An antibody Fv against a DUF551 domain-containing protein

The target is a DUF551 domain-containing protein from Enterobacteriaceae: PEAAGNSPVTPDGWISCSELMPDTKTAVLVAVEFGRKGDWRMKWATYIPGHPDANDGWIIPGASWKPSHWMPLPEPPL

The starting Fv, numbered sequentially along each chain, is: VH: QVQLVQSGAEVKKPGASVKVSCKAFGYTFTEKVMHWVRQAPGQGLEWVGWILPRLGYTRYAQKFQGRVTMTRDTSISTAYMELSRLRSDDTAVYYCARVVSGINLDFASWGQGTMVTVSS VL: DIQMTQSPSSVSASVGDRVTIACQASQYISNYRNWYQQRPGKAPQLLIYAASKLASGVPSRFSGSGSGTDFTLTINSLQPEDFATYYCQQTYDQKSTFGGGTKLEIK

Modelled complex:
């Protein structure tokens, strides 16, 4: 019954942006591999297409790169 | 080339459940989100939800939350939609549809539809 | 949820006419709007995606336009094969909402 609504975070949890984009206005983790193999950069971000501060729809504090993958943020502490 | 083949028509009584299948051909099933859309006779299109087949993540329209379950079996490239506690107003054709891109939910490939009839 | 109001619910037109179908979203949806054609007894087919881009194989007489919350599908020089029902769709919130449909009858 883990699929009874919004999907939970799983250990396999990265989603390609070519598969599915996250809900708009929802904070997520994002990732992209830079030019060197294994050089993954990760940040939190919000997807808000059409926002004037967005790069290709993304607002990433402190960064301007385009994510290739995202995953849901973990549930907050109790 | 892309083909989505759905299971056959179902007749159900109120209170029962129905499970519709959608088998994918012509693309890598795990790479694309699968959506379910229904259409009551003479009515418009109504989105039910989606499943990401690779990870099993789902999202459902609010009106179906708690009654719908979407699953898949990646070994046979098949998605499933199960709707429980059926009512007469669940009578509809149920379609599976595949997106072309993850950025827009542009349903370029559709199954043939499965008629589900709920009657006393 | 984002509501989609589509008008008119039906229209009769002659071959060669220009037909415009309107859709209004209850909030800003950027270019996350598509149009579908559904012929009787068939599954819907994608016509327009990302607001104005023609899907593969769609004739150039179809176009999508608009801004803000108001947008349209236009068919220039209506053809007999355009008899169908048309639906708008928003996809901005990664959920889908369809308009109520417009039945186009050719007279």
């Amino acid at each position: 019954p883990e699929a009874a609504g919004n999907s939970p975070v799983t250990p396999d949890g990265w989603i390609s942006c070519s598969e599915l984009m996250p809900d708009t206005k929802t904070a997520v983790l994002v990732a992209v591999e830079f030019g060197r193999k294994g050089d993954w950069r990760m940040k939190w971000a919000t997807y808000i297409p059409g926002h004037p501060d967005a790069n290709d729809g993304w607002i990433i504090p402190g960064a301007s790169w385009k994510p290739s993958h995202w995953m849901p943020l973990p549930e907050p502490p109790l | 080339q892309v083909q989505l083949v759905q299971s056959g028509a179902e007749v159900k009584k109120p209170g029962a459940s129905v499970k519709v299948s959608c088998k994918a051909f012509g693309y890598t099933f795990t790479e694309k989100v699968m959506h379910w859309v229904r259409q009551a006779p003479g009515q418009g299109l109504e989105w039910v939800g989606w499943i990401l087949p690779r990870l099993g993540y789902t999202r459902y329209a609010q009106k179906f939350q708690g009654r719908v379950t979407m699953t898949r079996d990646t070994s046979i490239s098949t998605a499933y939609m199960e709707l429980s506690r059926l009512r007469s107003d669940d009578t509809a054709v149920y379609y599976c549809a595949r997106v072309v891109s993850g950025i827009n939910l542009d349903f370029a490939s559709w199954g043939q539809g499965t008629m589900v009839t709920v009657s006393s | 949820d984002i509501q989609m109001t589509q008008s008119p619910s039906s229209v009769s037109a002659s071959v060669g006419d220009r037909v415009t179908i309107a859709c209004q979203a209850s909030q800003y949806i950027s270019n996350y709007r598509n149009w579908y054609q559904q012929r009787p007894g068939k599954a819907p087919q994608l016509l327009i995606y990302a607001a104005s881009k023609l899907a593969s194989g769609v004739p150039s007489r179809f176009s999508g336009s608009g801004s803000g919350t108001d947008f349209t599908l236009t068919i220039n020089s209506l053809q007999p094969e355009d008899f169908a029902t048309y639906y708008c769709q928003q996809t901005y919130d990664q959920k889908s909402t369809f308009g109520g449909g417009t039945k186009l009858e050719i007279k």

Every structure and binding outcome here is a computational prediction, and none has been measured.

1. We begin with heavy Glu31→Arg, Gly102→Arg and Ile103→Thr. Glu31 grazes target Glu19, Gly102 shares a backbone hydrogen bond with target Met21, and Ile103 rests against that methionine. Against the target, these substitutions make for an essentially unchanged binder in the prediction, so the starting design remains the current lead. Arg31 forms a salt bridge with Glu19 and Arg102 meets target Ser18, but the backbone bond goes and Thr103 hardly reaches Met21. Gains and losses may cancel.

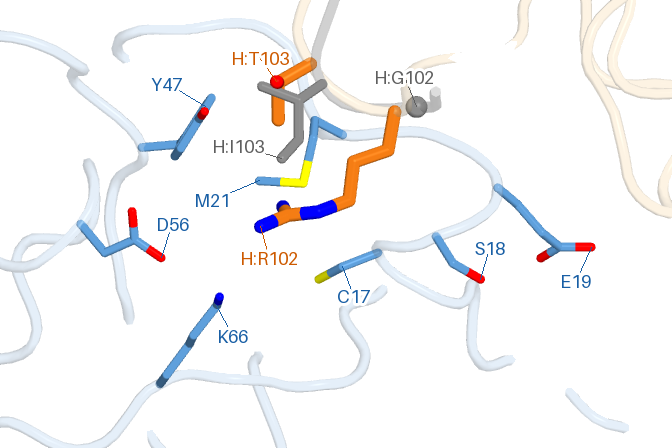
Heavy Gly102→Arg and Ile103→Thr near target Ser18 and Met21, with old side chains gray, new ones orange and target residues blue. Here and below, any dashes link polar atoms that lie close in one sampled model; the description keeps to bonds found in a majority of the models.

2. Next come heavy Leu55→Tyr and Tyr57→Gln. Leu55 lies against target Asp12 and Gly13, while Tyr57 covers target Ser7, Thr10, Ile15 and Pro72. In this variant, predicted binding is diminished. No reliable pose emerges, so we can only suspect that glutamine misses the ring's broad contact, or that tyrosine fits poorly at 55.

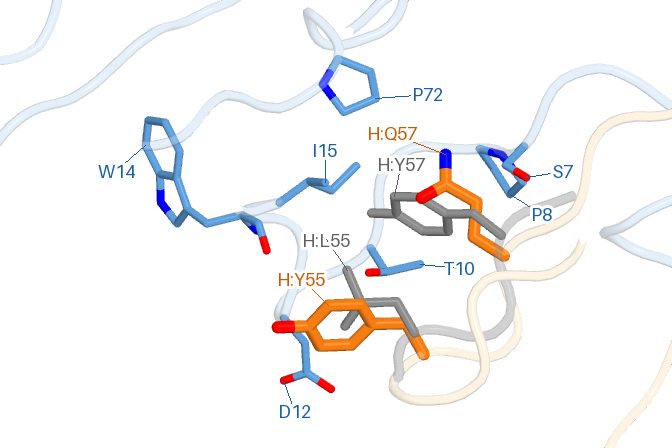
Heavy Tyr57→Gln and Leu55→Tyr, laid onto the earlier pose beside target Ser7, Asp12, Ile15 and Pro72.

3. The binder is changed by heavy Pro53→Thr, Leu55→Arg, Gly102→Arg and Ala108→Val. Pro53 and Ala108 have no lasting target contact; Leu55 meets target Asp12 and Gly13, and Gly102 bonds to target Met21. What follows for predicted binding is impairment, with an uncertain pose. Arg102 is tolerated in the first variant, which points tentatively to the other substitutions.

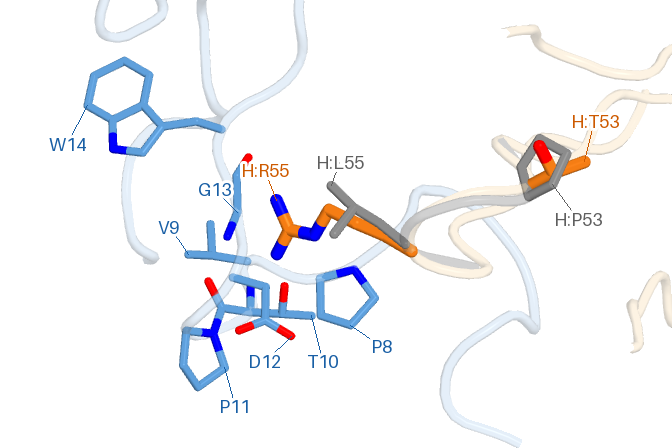
Heavy Leu55→Arg and Pro53→Thr, laid onto the earlier pose along target Pro8 through Trp14.

4. Now take heavy Leu52→Ile and Leu55→Ile with light Tyr92→Phe. On the target, Leu52 touches Ile15 and Glu19, Leu55 touches Asp12 and Gly13, and Tyr92 touches Thr24 and Pro49. Together the substitutions make for a worse predicted binder, which cannot be placed with confidence. Even conservative changes alter chemistry: isoleucine branches closer to the backbone, and phenylalanine lacks a hydroxyl. Either could matter here.

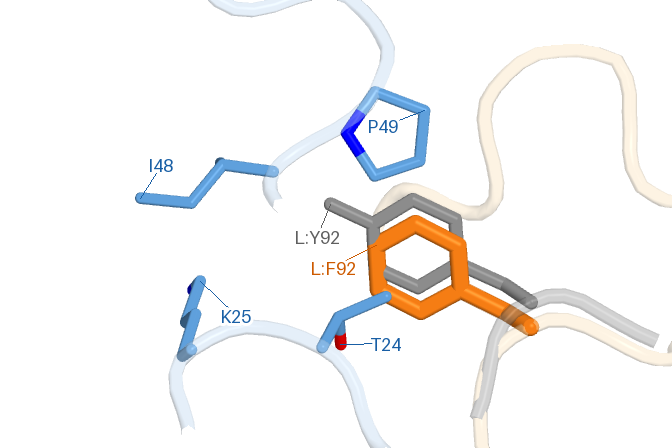
Light Tyr92→Phe beside target Thr24, Lys25, Ile48 and Pro49.

5. Heavy Ile103→Lys comes with light Asp93→Asn. Ile103 leans on target Met21, and Asp93 brushes target Asp23 and Thr24. Predicted target binding is enhanced, and both substitutions pass into the current lead. Lys103 keeps the Met21 contact and adds a salt bridge to target Asp56, despite the like charge of target Lys66 nearby. Asn93 still only brushes its neighbors, but removes a negative charge beside Asp23. Either change in charge may help.

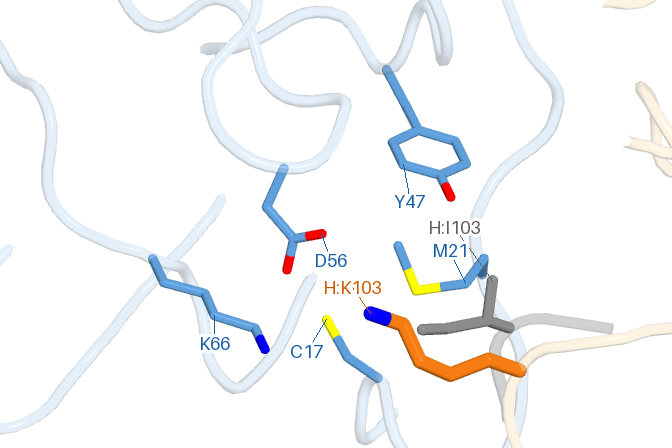
Heavy Ile103→Lys among target Met21, Asp56 and Lys66.

6. The new lead is changed by light Ser30→Thr and Tyr32→Arg. Ser30 skims target Gly50, and Tyr32 sits against target Pro49. What follows for computed binding is little net effect, and the lead stands. Both new residues contact Pro49, and Arg32 hydrogen-bonds to target Tyr47. Elsewhere, heavy Tyr57 reaches target Pro11, and heavy Lys103 is no longer near target Lys66. Light position 32 apparently can do without a ring.

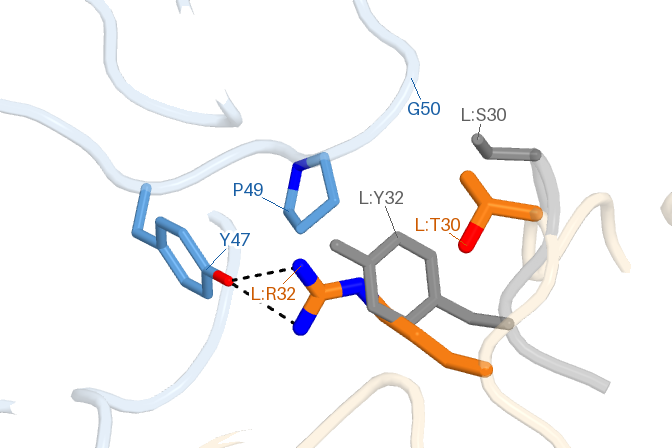
Light Tyr32→Arg and Ser30→Thr beside target Tyr47, Pro49 and Gly50.

7. Consider heavy Glu31→Asn with light Tyr28→Gln and Tyr92→Arg. Glu31 grazes target Glu19, Tyr28 covers target Gly50, and Tyr92 lies against target Thr24 and Pro49, hydrogen-bonding to the proline's backbone. Against the target, this set makes for a far worse binder in the prediction, with no dependable pose. Losing two aromatic rings from the same patch is a plausible cause.

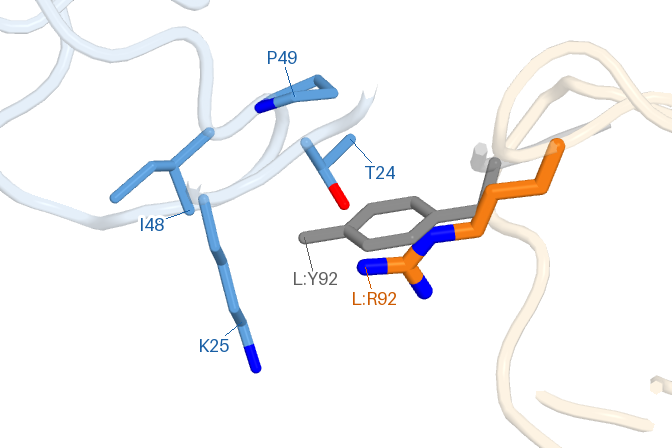
Light Tyr92→Arg near target Thr24 and Pro49.

8. This variant carries heavy Pro53→Ile, Tyr57→Arg, Lys103→Thr and Asp106→Ala. Tyr57 touches target Ile15, Lys103 engages target Met21 and Asp56, and the other two have no consistent partner. Modelled binding is diminished. Arg57 only skims target Ile15 and Pro72, while Ile53, Thr103 and Ala106 hold no contact. The lost salt bridge to Asp56 is a likely contributor, though it is not tested alone.

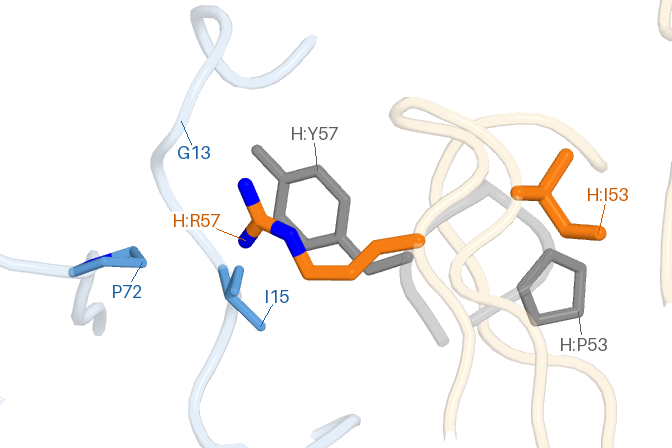
Heavy Tyr57→Arg and Pro53→Ile with target Gly13, Ile15 and Pro72.

9. The binder is changed by heavy Arg54→Thr and light Asn93→Gln. Arg54 hydrogen-bonds to the backbone of target Trp14 and forms a salt bridge with target Glu19; Asn93 brushes target Asp23 and Thr24. The predicted consequence is impaired binding. Yet Thr54 hydrogen-bonds to Glu19, Gln93 to Thr24, and further contacts appear at target Ser18 and Leu20. These seem not to repay the loss of the arginine's interactions, along with light Tyr92's contact with Thr24 and its bond to target Pro49.

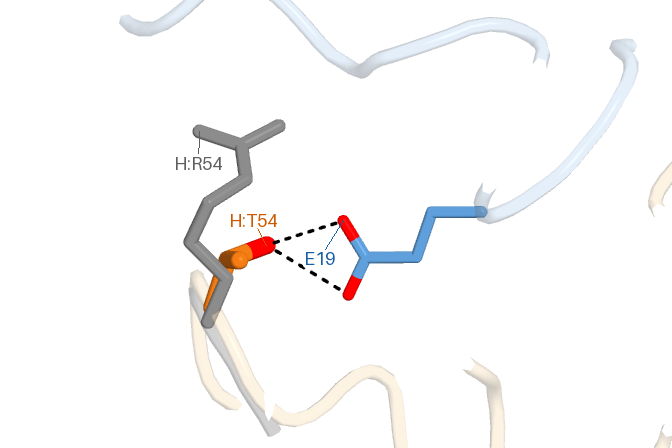
Heavy Arg54→Thr beside target Glu19, with the old binder laid onto the new pose.

10. Here we have heavy Val33→Gln and light Tyr32→Ile, whose old side chains rest on target Leu20 and Pro49 respectively. The pair makes for a binder predicted to be about the same, and is not kept. Gln33 bonds to the backbone of target Glu19, and Ile32 stays on Pro49. The pose shifts: heavy Leu52 trades target Ile15 for Leu20, heavy Lys103 gains a bond to the backbone of target Asp56, and heavy Arg54 loses its bond to target Trp14. It looks like an even exchange.

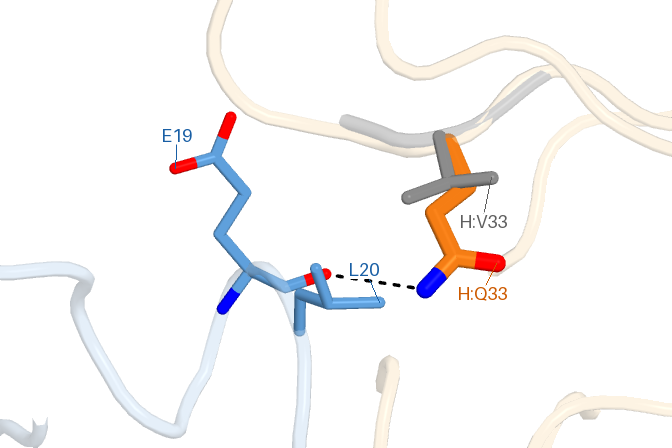
Heavy Val33→Gln beside target Glu19 and Leu20, with the old binder laid onto the new pose.

11. Heavy Arg54→Lys, Leu55→Tyr and Arg59→Thr join light Asn93→Asp. Arg54 holds target Trp14 and Glu19, Arg59 pairs with target Asp23, and Leu55 and Asn93 make only glancing contacts. Predicted binding is greatly diminished, and the pose is unresolved. Removing a positive partner for Asp23 while restoring a negative charge near it may be costly, and lysine cannot reproduce arginine's spread of hydrogen bonds.

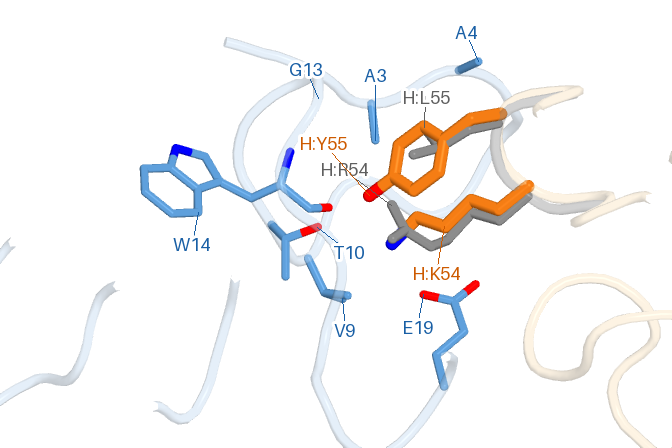
Heavy Arg54→Lys and Leu55→Tyr, laid onto the earlier pose near target Gly13, Trp14 and Glu19.

12. The lead is changed by heavy Arg54→Trp and Gly102→Leu. Arg54 links target Trp14 and Glu19, while Gly102 lightly touches target Cys17 through Leu20. What follows for modelled binding is severe impairment, without a trustworthy pose. Tryptophan cannot supply the salt bridge, which may explain much of this. Leucine may contribute, although the first variant shows that position 102 can accept a large side chain.

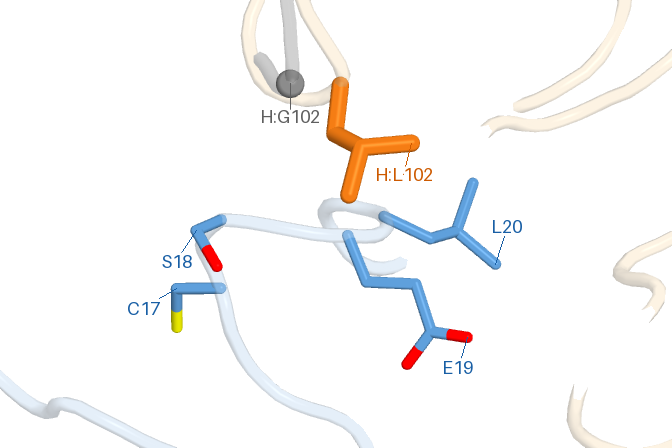
Heavy Gly102→Leu, laid onto the earlier pose along target Cys17 through Leu20.

13. Now come heavy Met34→Ile, Pro53→Ile, Leu55→Arg and Gly102→Arg. Met34 and Pro53 lack stable target contacts, Leu55 grazes target Trp14 and Ile15, and Gly102 skims target Cys17 through Leu20. These make for a far worse predicted binder, with no settled placement. Such faint contacts do not explain the drop. The third variant also alters positions 53 and 55, so a disturbed CDR-H2 loop is one possibility.

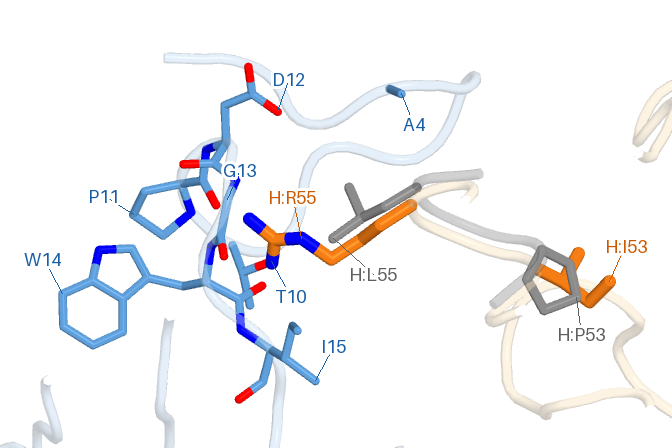
Heavy Leu55→Arg and Pro53→Ile, laid onto the earlier pose near target Asp12, Trp14 and Ile15.

14. Light Ser30→Thr is paired with light Tyr92→Gln. Ser30 just reaches target Gly50; Tyr92 contacts target Thr24 and Pro49 and bonds to the latter's backbone. Computed target binding is diminished. Thr30 only grazes Pro49 and Gln92 only grazes Thr24, although light Asn93 gains hydrogen bonds to that target threonine. Since Thr30 is tolerated in the sixth variant, the missing tyrosine is the likelier cause.

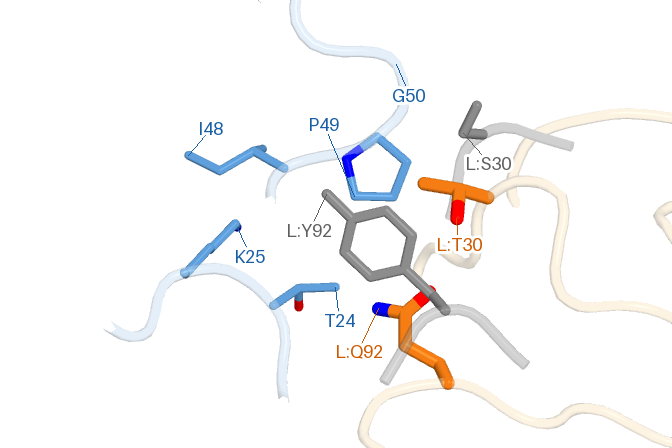
Light Tyr92→Gln and Ser30→Thr near target Thr24, Pro49 and Gly50.

15. The binder is changed by heavy Glu31→Lys with light Tyr32→Phe and Arg33→Leu. Glu31 brushes target Glu19, Tyr32 rests on target Pro49, and Arg33 has no regular target partner. What follows for predicted binding is enhancement, and all three enter the current lead. The contacts stay the same, so they offer no explanation. Replacing a negative charge with a positive one near Glu19 may help.

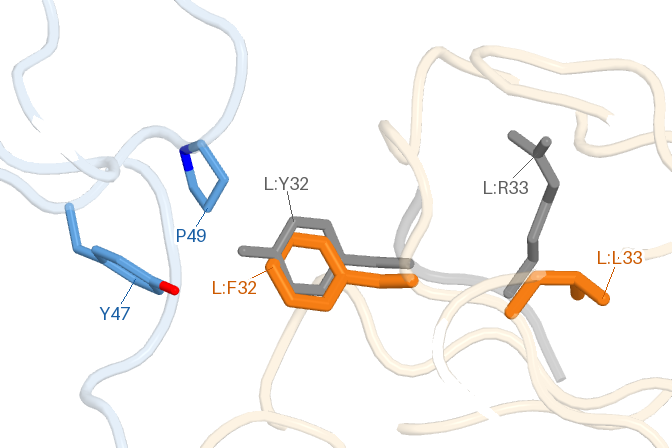
Light Tyr32→Phe and Arg33→Leu with target Tyr47 and Pro49.

16. Take heavy Tyr57→Arg and Asp106→Tyr with light Lys95→Arg and Ser96→Leu. Of the old residues, only Tyr57 consistently touches the target, at Ile15. These substitutions make for a better predicted binder, which becomes the current lead. Arg57 lies against target Pro72, and the others still lack steady contacts, leaving the gain unexplained. Arg57 also appears in the poorer eighth variant, so the accompanying changes probably matter.

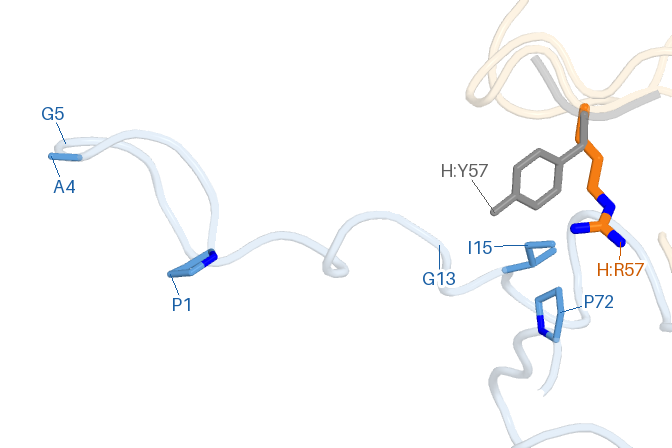
Heavy Tyr57→Arg near target Gly13, Ile15 and Pro72.

17. Heavy Arg54→Tyr comes with light Tyr28→Ser. Arg54 bonds to target Trp14 and Glu19, and Tyr28 covers target Gly50. In this variant, predicted binding is sharply diminished, and the lead stands. Neither new residue keeps hold of the target, and heavy Leu52 also loses Glu19. Giving up contacts on both chains probably accounts for the drop.

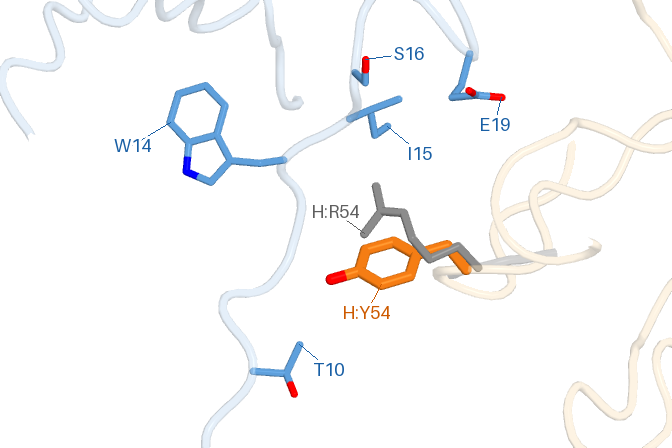
Heavy Arg54→Tyr near target Trp14, Ile15 and Glu19.

The best design overall is therefore the sixteenth variant: VH: QVQLVQSGAEVKKPGASVKVSCKAFGYTFTKKVMHWVRQAPGQGLEWVGWILPRLGRTRYAQKFQGRVTMTRDTSISTAYMELSRLRSDDTAVYYCARVVSGKNLYFASWGQGTMVTVSS VL: DIQMTQSPSSVSASVGDRVTIACQASQYISNFLNWYQQRPGKAPQLLIYAASKLASGVPSRFSGSGSGTDFTLTINSLQPEDFATYYCQQTYNQRLTFGGGTKLEIK

It carries heavy Glu31→Lys, Tyr57→Arg, Ile103→Lys and Asp106→Tyr, with light Tyr32→Phe, Arg33→Leu, Asp93→Asn, Lys95→Arg and Ser96→Leu. Its predicted binding is far better than that of the starting design, and its interface is modelled with moderate confidence.

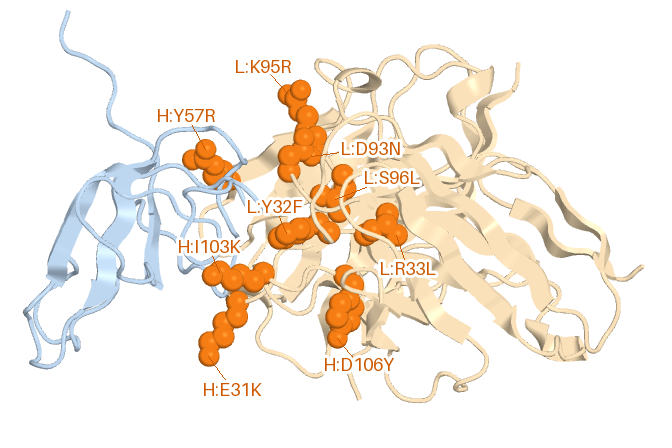
The final complex, with the target pale blue, the binder pale orange and side chains that differ from the start as orange spheres.

So what does this target want? Because substitutions always arrive in groups, we have to infer the answer. The predictions favor long, positive side chains facing its acidic loop residues: heavy Arg54 for target Glu19 and the Trp14 backbone, heavy Arg59 for target Asp23, and heavy Lys103 for target Asp56. They also lean away from acidic residues at heavy 31 and light 93.

Around those charges, they favor nonpolar and aromatic contact: heavy Val33 and Trp50 on target Leu20, heavy Leu52 and Leu55 on target Ile15, light Tyr28 on target Gly50, and light Tyr92 on target Thr24 and Pro49. Light Gln94 and heavy Gly102 add hydrogen bonds to the target's backbone. Light 32 is more permissive, reaching Pro49 with tyrosine, phenylalanine, isoleucine or arginine.

The predictions argue against replacing heavy Arg54, heavy Leu55, light Tyr28 or light Tyr92, and suggest care with heavy Pro53. Every variant that alters one of these is predicted to bind worse, even when the substitution looks conservative or new hydrogen bonds appear.